# Designing a minibinder for a CopG family regulator

The target is a CopG family transcriptional regulator from the Terrabacteria group.

Target sequence: MAKRAATPVRFDETVATRLASFARRHPGMSLSGAVNLLVDEGLRTLEHPGIVFREGPTGRRAGLAGGPDVWEVLRALRSARSAEPERDDDGVLALVAEHAGLSLRAVQAALGYWASYPEEIEAELDDADHAEGAVELAWRRKRDLLAR

Starting binder sequence: SPEERIEELIDLLEELAEAYKDQRGRRESIERIIEELRRYKDPEEAVRALRRVRRYLIFLGLARLQRFVRD

Co-folded model of the target and the binder:
Amino acid sequence: MAKRAATPVRFDETVATRLASFARRHPGMSLSGAVNLLVDEGLRTLEHPGIVFREGPTGRRAGLAGGPDVWEVLRALRSARSAEPERDDDGVLALVAEHAGLSLRAVQAALGYWASYPEEIEAELDDADHAEGAVELAWRRKRDLLAR
Amino acid sequence: SPEERIEELIDLLEELAEAYKDQRGRRESIERIIEELRRYKDPEEAVRALRRVRRYLIFLGLARLQRFVRD
């Protein structure tokens, strides 16, 4: 079977050094893996102005510069939609922006990113629900024991 | 009692804040809720503190915790 052909690329020395350092900080990541990841992130930022990528507990994730991760904005939007069923969509976005200290444009950027990469963000929401559930379960067990 | 509800909610929120120690924004949001819950001086203020925090929980995406602030 035919293999995907390599695309040769020459990096400036300082870029090559920084790529090697990045790959070292992520155990198990090849140089090719690091390049693909970082280029894809850059292309996504160009397509979704206002979205940046940073380290999260399960890997790299999308977020608002100086603000929350995209998944956090989506969870807040869902909660606000549910809490305000008669408010129009733009009003719900504005409520989340106001309470989160974000511009309306930032909330819209997070929503747009989720619309393009929904499976990625839904996985992060699931991870957060699982982690929070585990914390609450452990807490409840301790309280139930000590209340006896 | 509303004071016992506040104590219980703070205890859980402190566990959640620790779980989010590497996510500064989320940890700080939880810590602000804890601070608000600690401001009361009497039982009536405790009830009002729980009502205010309910809105924070909804709009910060922590709606599952609002069960601690019912009534």

All structures and outcomes here come from computed predictions of the interface, not from measurements.

## 1. A63L

Binder residue A63, in helix 4, only grazes target S79. What does a larger leucine do here?

Result: The mutation is predicted to be neutral, so the starting design remains the current lead. L63 rests against target S79, and new links appear from binder I58 to S79 and from binder R64 to target D129. These added contacts bring no evident advantage.

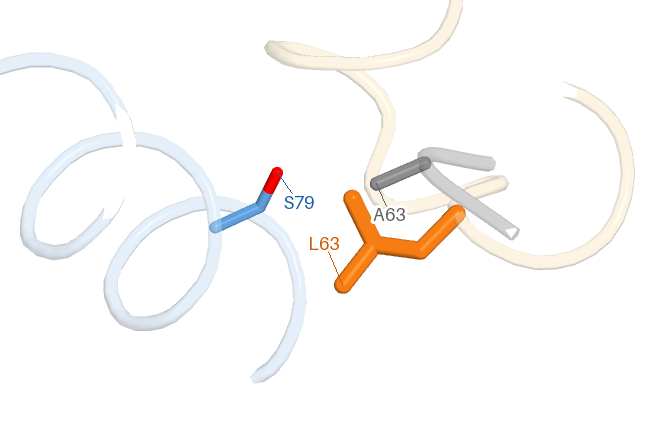
A63L beside target S79, with the old side chain in gray, the new one in orange and the target in blue. Each close-up shows one of several predicted models, with close polar atoms joined by dashes; the text counts only contacts that most of the models share.

## 2. Q23Y

In the binder's first loop, Q23 lies against target P57. How does tyrosine compare?

Result: The candidate ranks about level with the current lead. Y23 keeps P57, reaches target W71 and hydrogen-bonds to target R61. Binder R64 loses its salt bridge to target E136, though the contacts alone do not establish a trade-off.

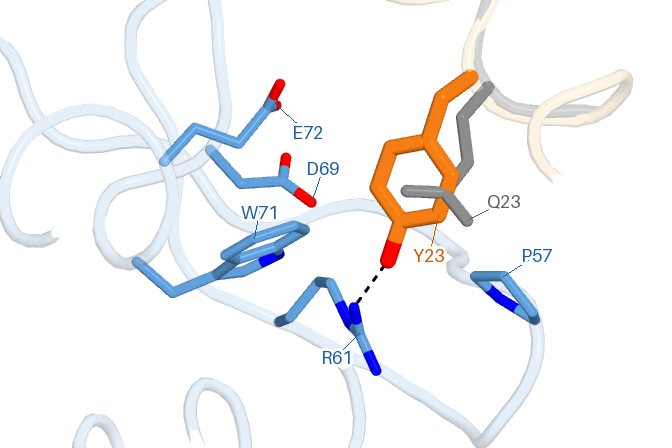
Q23Y with target P57, R61 and W71.

## 3. R64Q

Binder R64, in helix 4, forms a salt bridge with target E136. What happens when glutamine removes the charge?

Result: Computed binding hardly moves, and R64 stays. Q64 merely brushes target E132, which suggests that this salt bridge is dispensable.

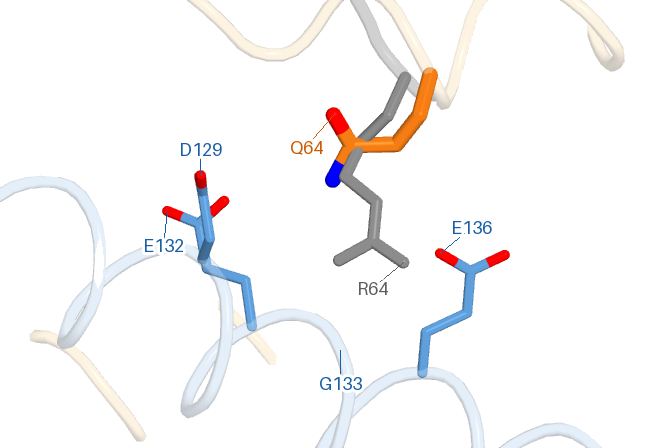
R64Q near target E132 and E136.

## 4. F59L

F59, in binder helix 3, nestles among target A80, L95 and H99. How does the smaller leucine fare?

Result: The calculation shows no clear preference, and F59 is retained. L59 touches only H99, and binder G61 loses its backbone hydrogen bond to target R75. The contacts do not explain why these losses are tolerated.

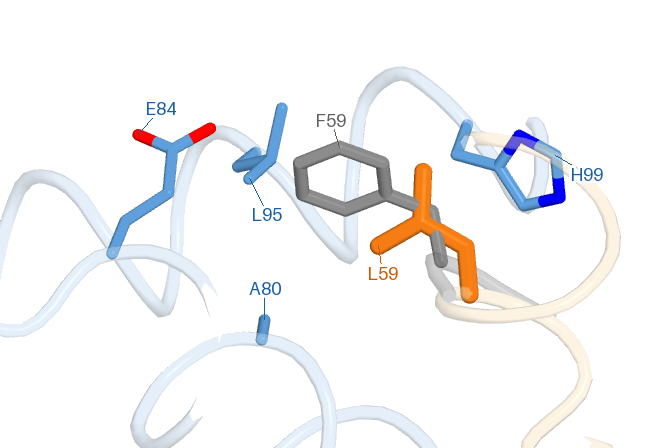
F59L with target A80, L95 and H99.

## 5. L12Y

L12, in binder helix 1, leans on target E136 and W139. What is the effect of tyrosine?

Result: Predicted affinity is essentially unchanged, so L12 stays. Y12 adds target V135 to those contacts while binder L16 gives it up, so packing may simply be redistributed.

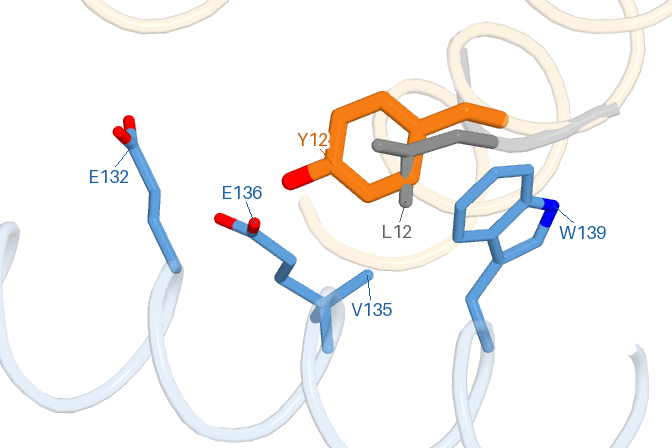
L12Y with target V135, E136 and W139.

## 6. R64N

Binder R64 still pairs with target E136. Does a short, uncharged asparagine change the ranking?

Result: The rank stays about the same, and the current lead stands. N64 makes only glancing contact with E136. Both amides may be tolerated because binder R67 also supplies a positive partner for this glutamate.

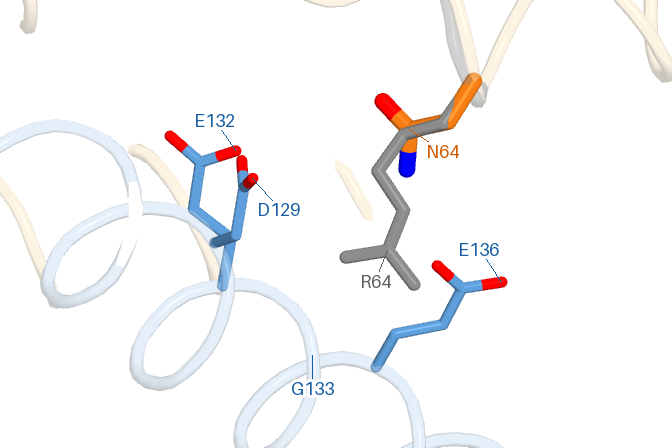
R64N near target E132 and E136.

## 7. Q23N

Binder Q23 contacts target P57 from its loop. What follows when asparagine shortens the side chain by one carbon?

Result: Computed binding goes up, and this candidate becomes the current lead. N23 exchanges the P57 contact for a hydrogen bond to target E72. The shorter side chain probably places its amide well for donating to that carboxylate.

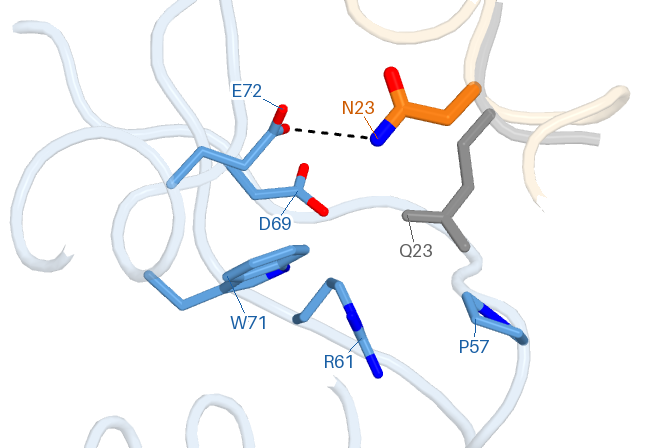
Q23N with target P57 and E72.

## 8. G61H

G61, in the loop between binder helices 3 and 4, makes a backbone hydrogen bond to target R75. What does histidine do here?

Result: Predicted affinity falls sharply, and G61 is kept. H61 preserves the backbone bond, presses against target E72, R75 and A76, and hydrogen-bonds to E72, while binder N23 loses its own bond to E72. Histidine may displace N23 or strain a turn suited to glycine.

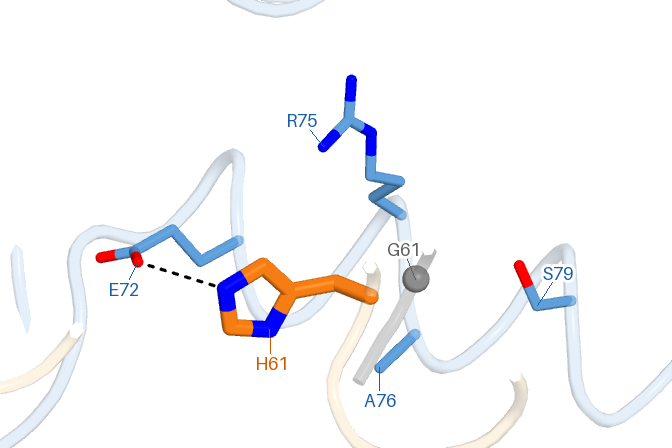
G61H among target E72, R75 and A76.

## 9. Y20L

Y20, in binder helix 1, lies along target E132 and hydrogen-bonds to it. How does leucine compare?

Result: The mutation is predicted to be deleterious and is dropped. L20 has no lasting contact with the target, likely because it lacks tyrosine's reach and hydroxyl group.

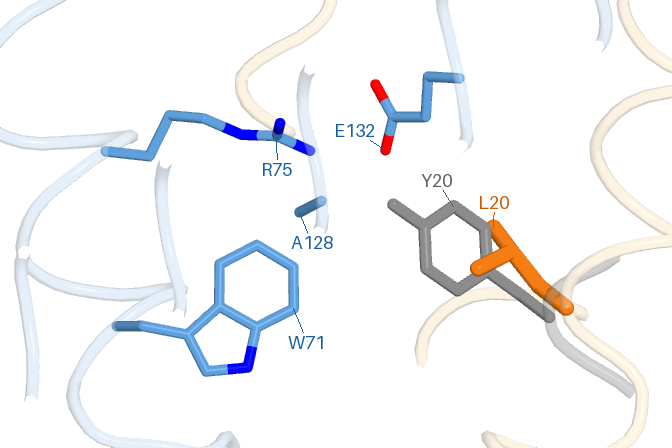
Y20L with target W71, R75, A128 and E132.

## 10. R55T

R55, in binder helix 3, just skims target H99. What does threonine change?

Result: Computed binding holds steady, and R55 remains. T55 touches H99 just as lightly, suggesting that neither side chain contributes much in this design.

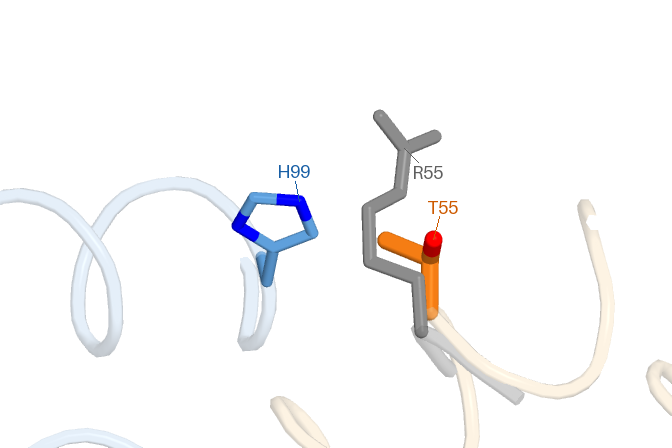
R55T beside target H99.

## 11. F59Y

Binder F59 sits against target A80, L95 and H99. What comes of adding a hydroxyl to its ring?

Result: The predicted effect is neutral, leaving F59 in place. Y59 keeps those contacts and hydrogen-bonds to target E84. The bond may only repay the cost of taking water away from both groups.

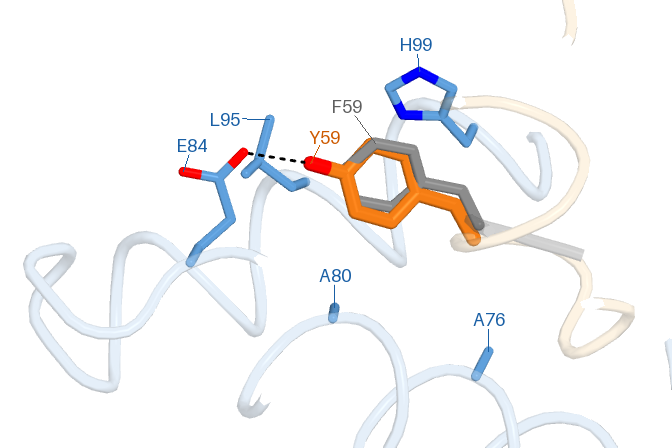
F59Y with target A80, E84, L95 and H99.

## 12. D11Y

D11, in binder helix 1, hydrogen-bonds to target W139. How does tyrosine fare next to this tryptophan?

Result: The candidate ranks lower and is set aside. Y11 lies against W139 and hydrogen-bonds to target K142, while binder F59 gains contact with target V96. These additions apparently cannot replace the aspartate's bond to W139, or its negative charge near target K142 and R143.

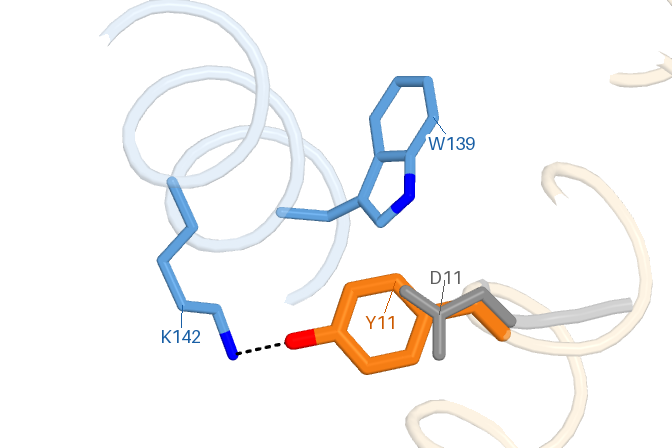
D11Y with target W139 and K142.

## 13. E8Q

E8, in binder helix 1, touches target W139 and R143 and forms a salt bridge with the latter. What happens with uncharged glutamine?

Result: There is little change in predicted affinity, so E8 stays. Q8 touches both residues without the salt bridge, implying that the charge here matters little.

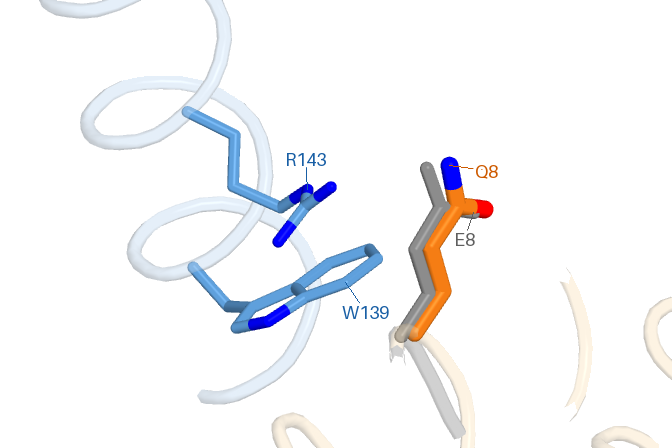
E8Q with target W139 and R143.

## 14. G25F

G25, in binder helix 2, has no consistent contact with the target. What does a bulky phenylalanine do?

Result: The calculation favors G25F, which joins Q23N in the current lead. F25 settles against target G67, P68 and A100, although binder R26 loses contact with target W71. The ring probably covers a largely nonpolar patch, and replacing glycine may also steady the helix.

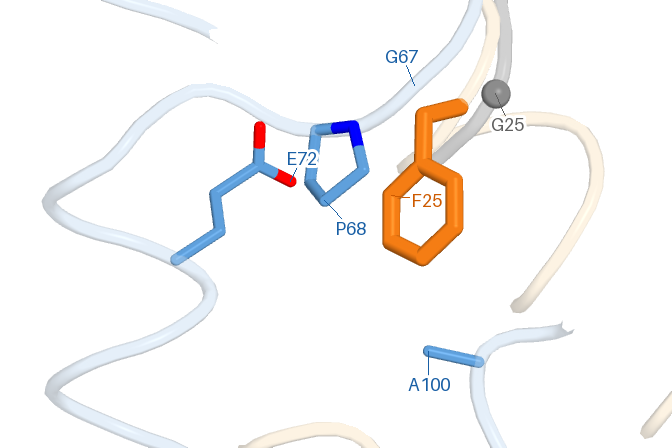
G25F with target G67, P68 and A100.

## 15. F59I

Binder F59 now contacts target A80, E84, L95 and H99. How does isoleucine compare?

Result: Computed binding goes down, and F59 is kept. I59 loses the E84 contact and binder L60 parts from target A100, though binder I58 gains a backbone hydrogen bond to target S79. Since leucine is tolerated in the starting design, isoleucine's branching near the backbone may matter more than the missing ring, but the two backgrounds differ.

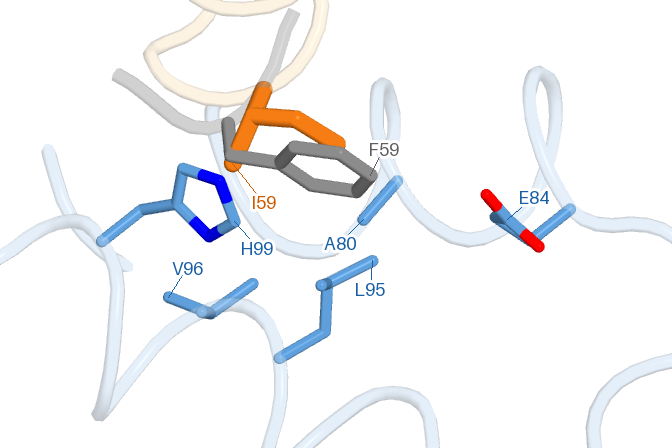
F59I with target A80, E84, L95 and H99.

## 16. F68Y

F68, in binder helix 4, rests on target W139. What does tyrosine's hydroxyl do at this position?

Result: Predicted affinity rises, and the mutation is carried forward. Y68 contacts target W139 and E136 and hydrogen-bonds to target E136 and R140. Able to both donate and accept, the hydroxyl likely suits this acidic and basic pair while the ring keeps its packing.

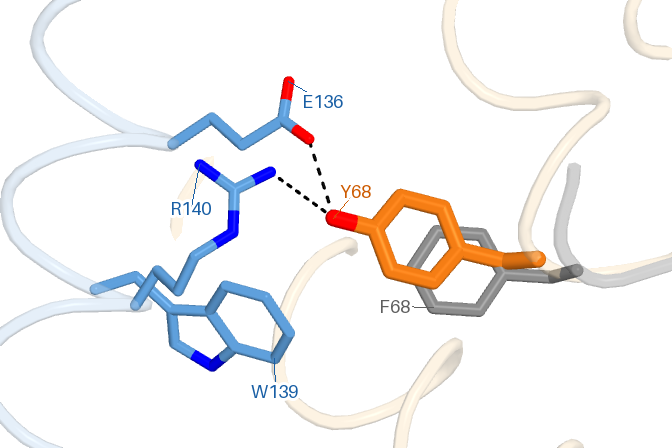
F68Y with target E136, W139 and R140.

## What the target wants from a binder

The best design combines Q23N, G25F and F68Y. It ranks far above the start, and its interface is predicted with confidence.

Final binder sequence: SPEERIEELIDLLEELAEAYKDNRFRRESIERIIEELRRYKDPEEAVRALRRVRRYLIFLGLARLQRYVRD

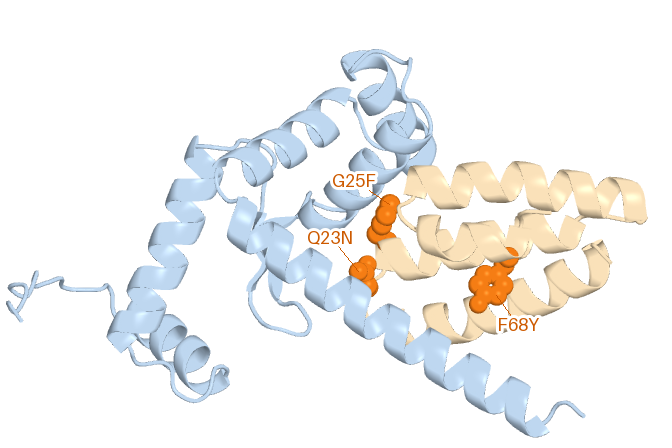
The final complex, with the target in pale blue, the binder in pale orange and the side chains that differ from the start as orange spheres.

Along the target helix running from E132 to R143, the predictions favor well-placed hydrogen-bonding groups on the binder: aspartate at 11 for target W139, tyrosine at 20 for target E132, and tyrosine at 68 for target E136 and R140. Elsewhere they favor a short amide at binder position 23 facing target E72, an aromatic ring at 25 over target G67, P68 and A100, and glycine at 61. Binder position 59, beside target H99, accepts phenylalanine, tyrosine or leucine in the backgrounds tried.

The calculations disfavor histidine at binder position 61 most strongly, and also leucine at 20, tyrosine at 11 and isoleucine at 59. They are largely indifferent to removing a single charge at 8, 55 or 64, or to adding bulk at 12 or 63. Overall, they favor new contacts that leave the hydrogen bonds of binder D11, Y20 and N23 intact.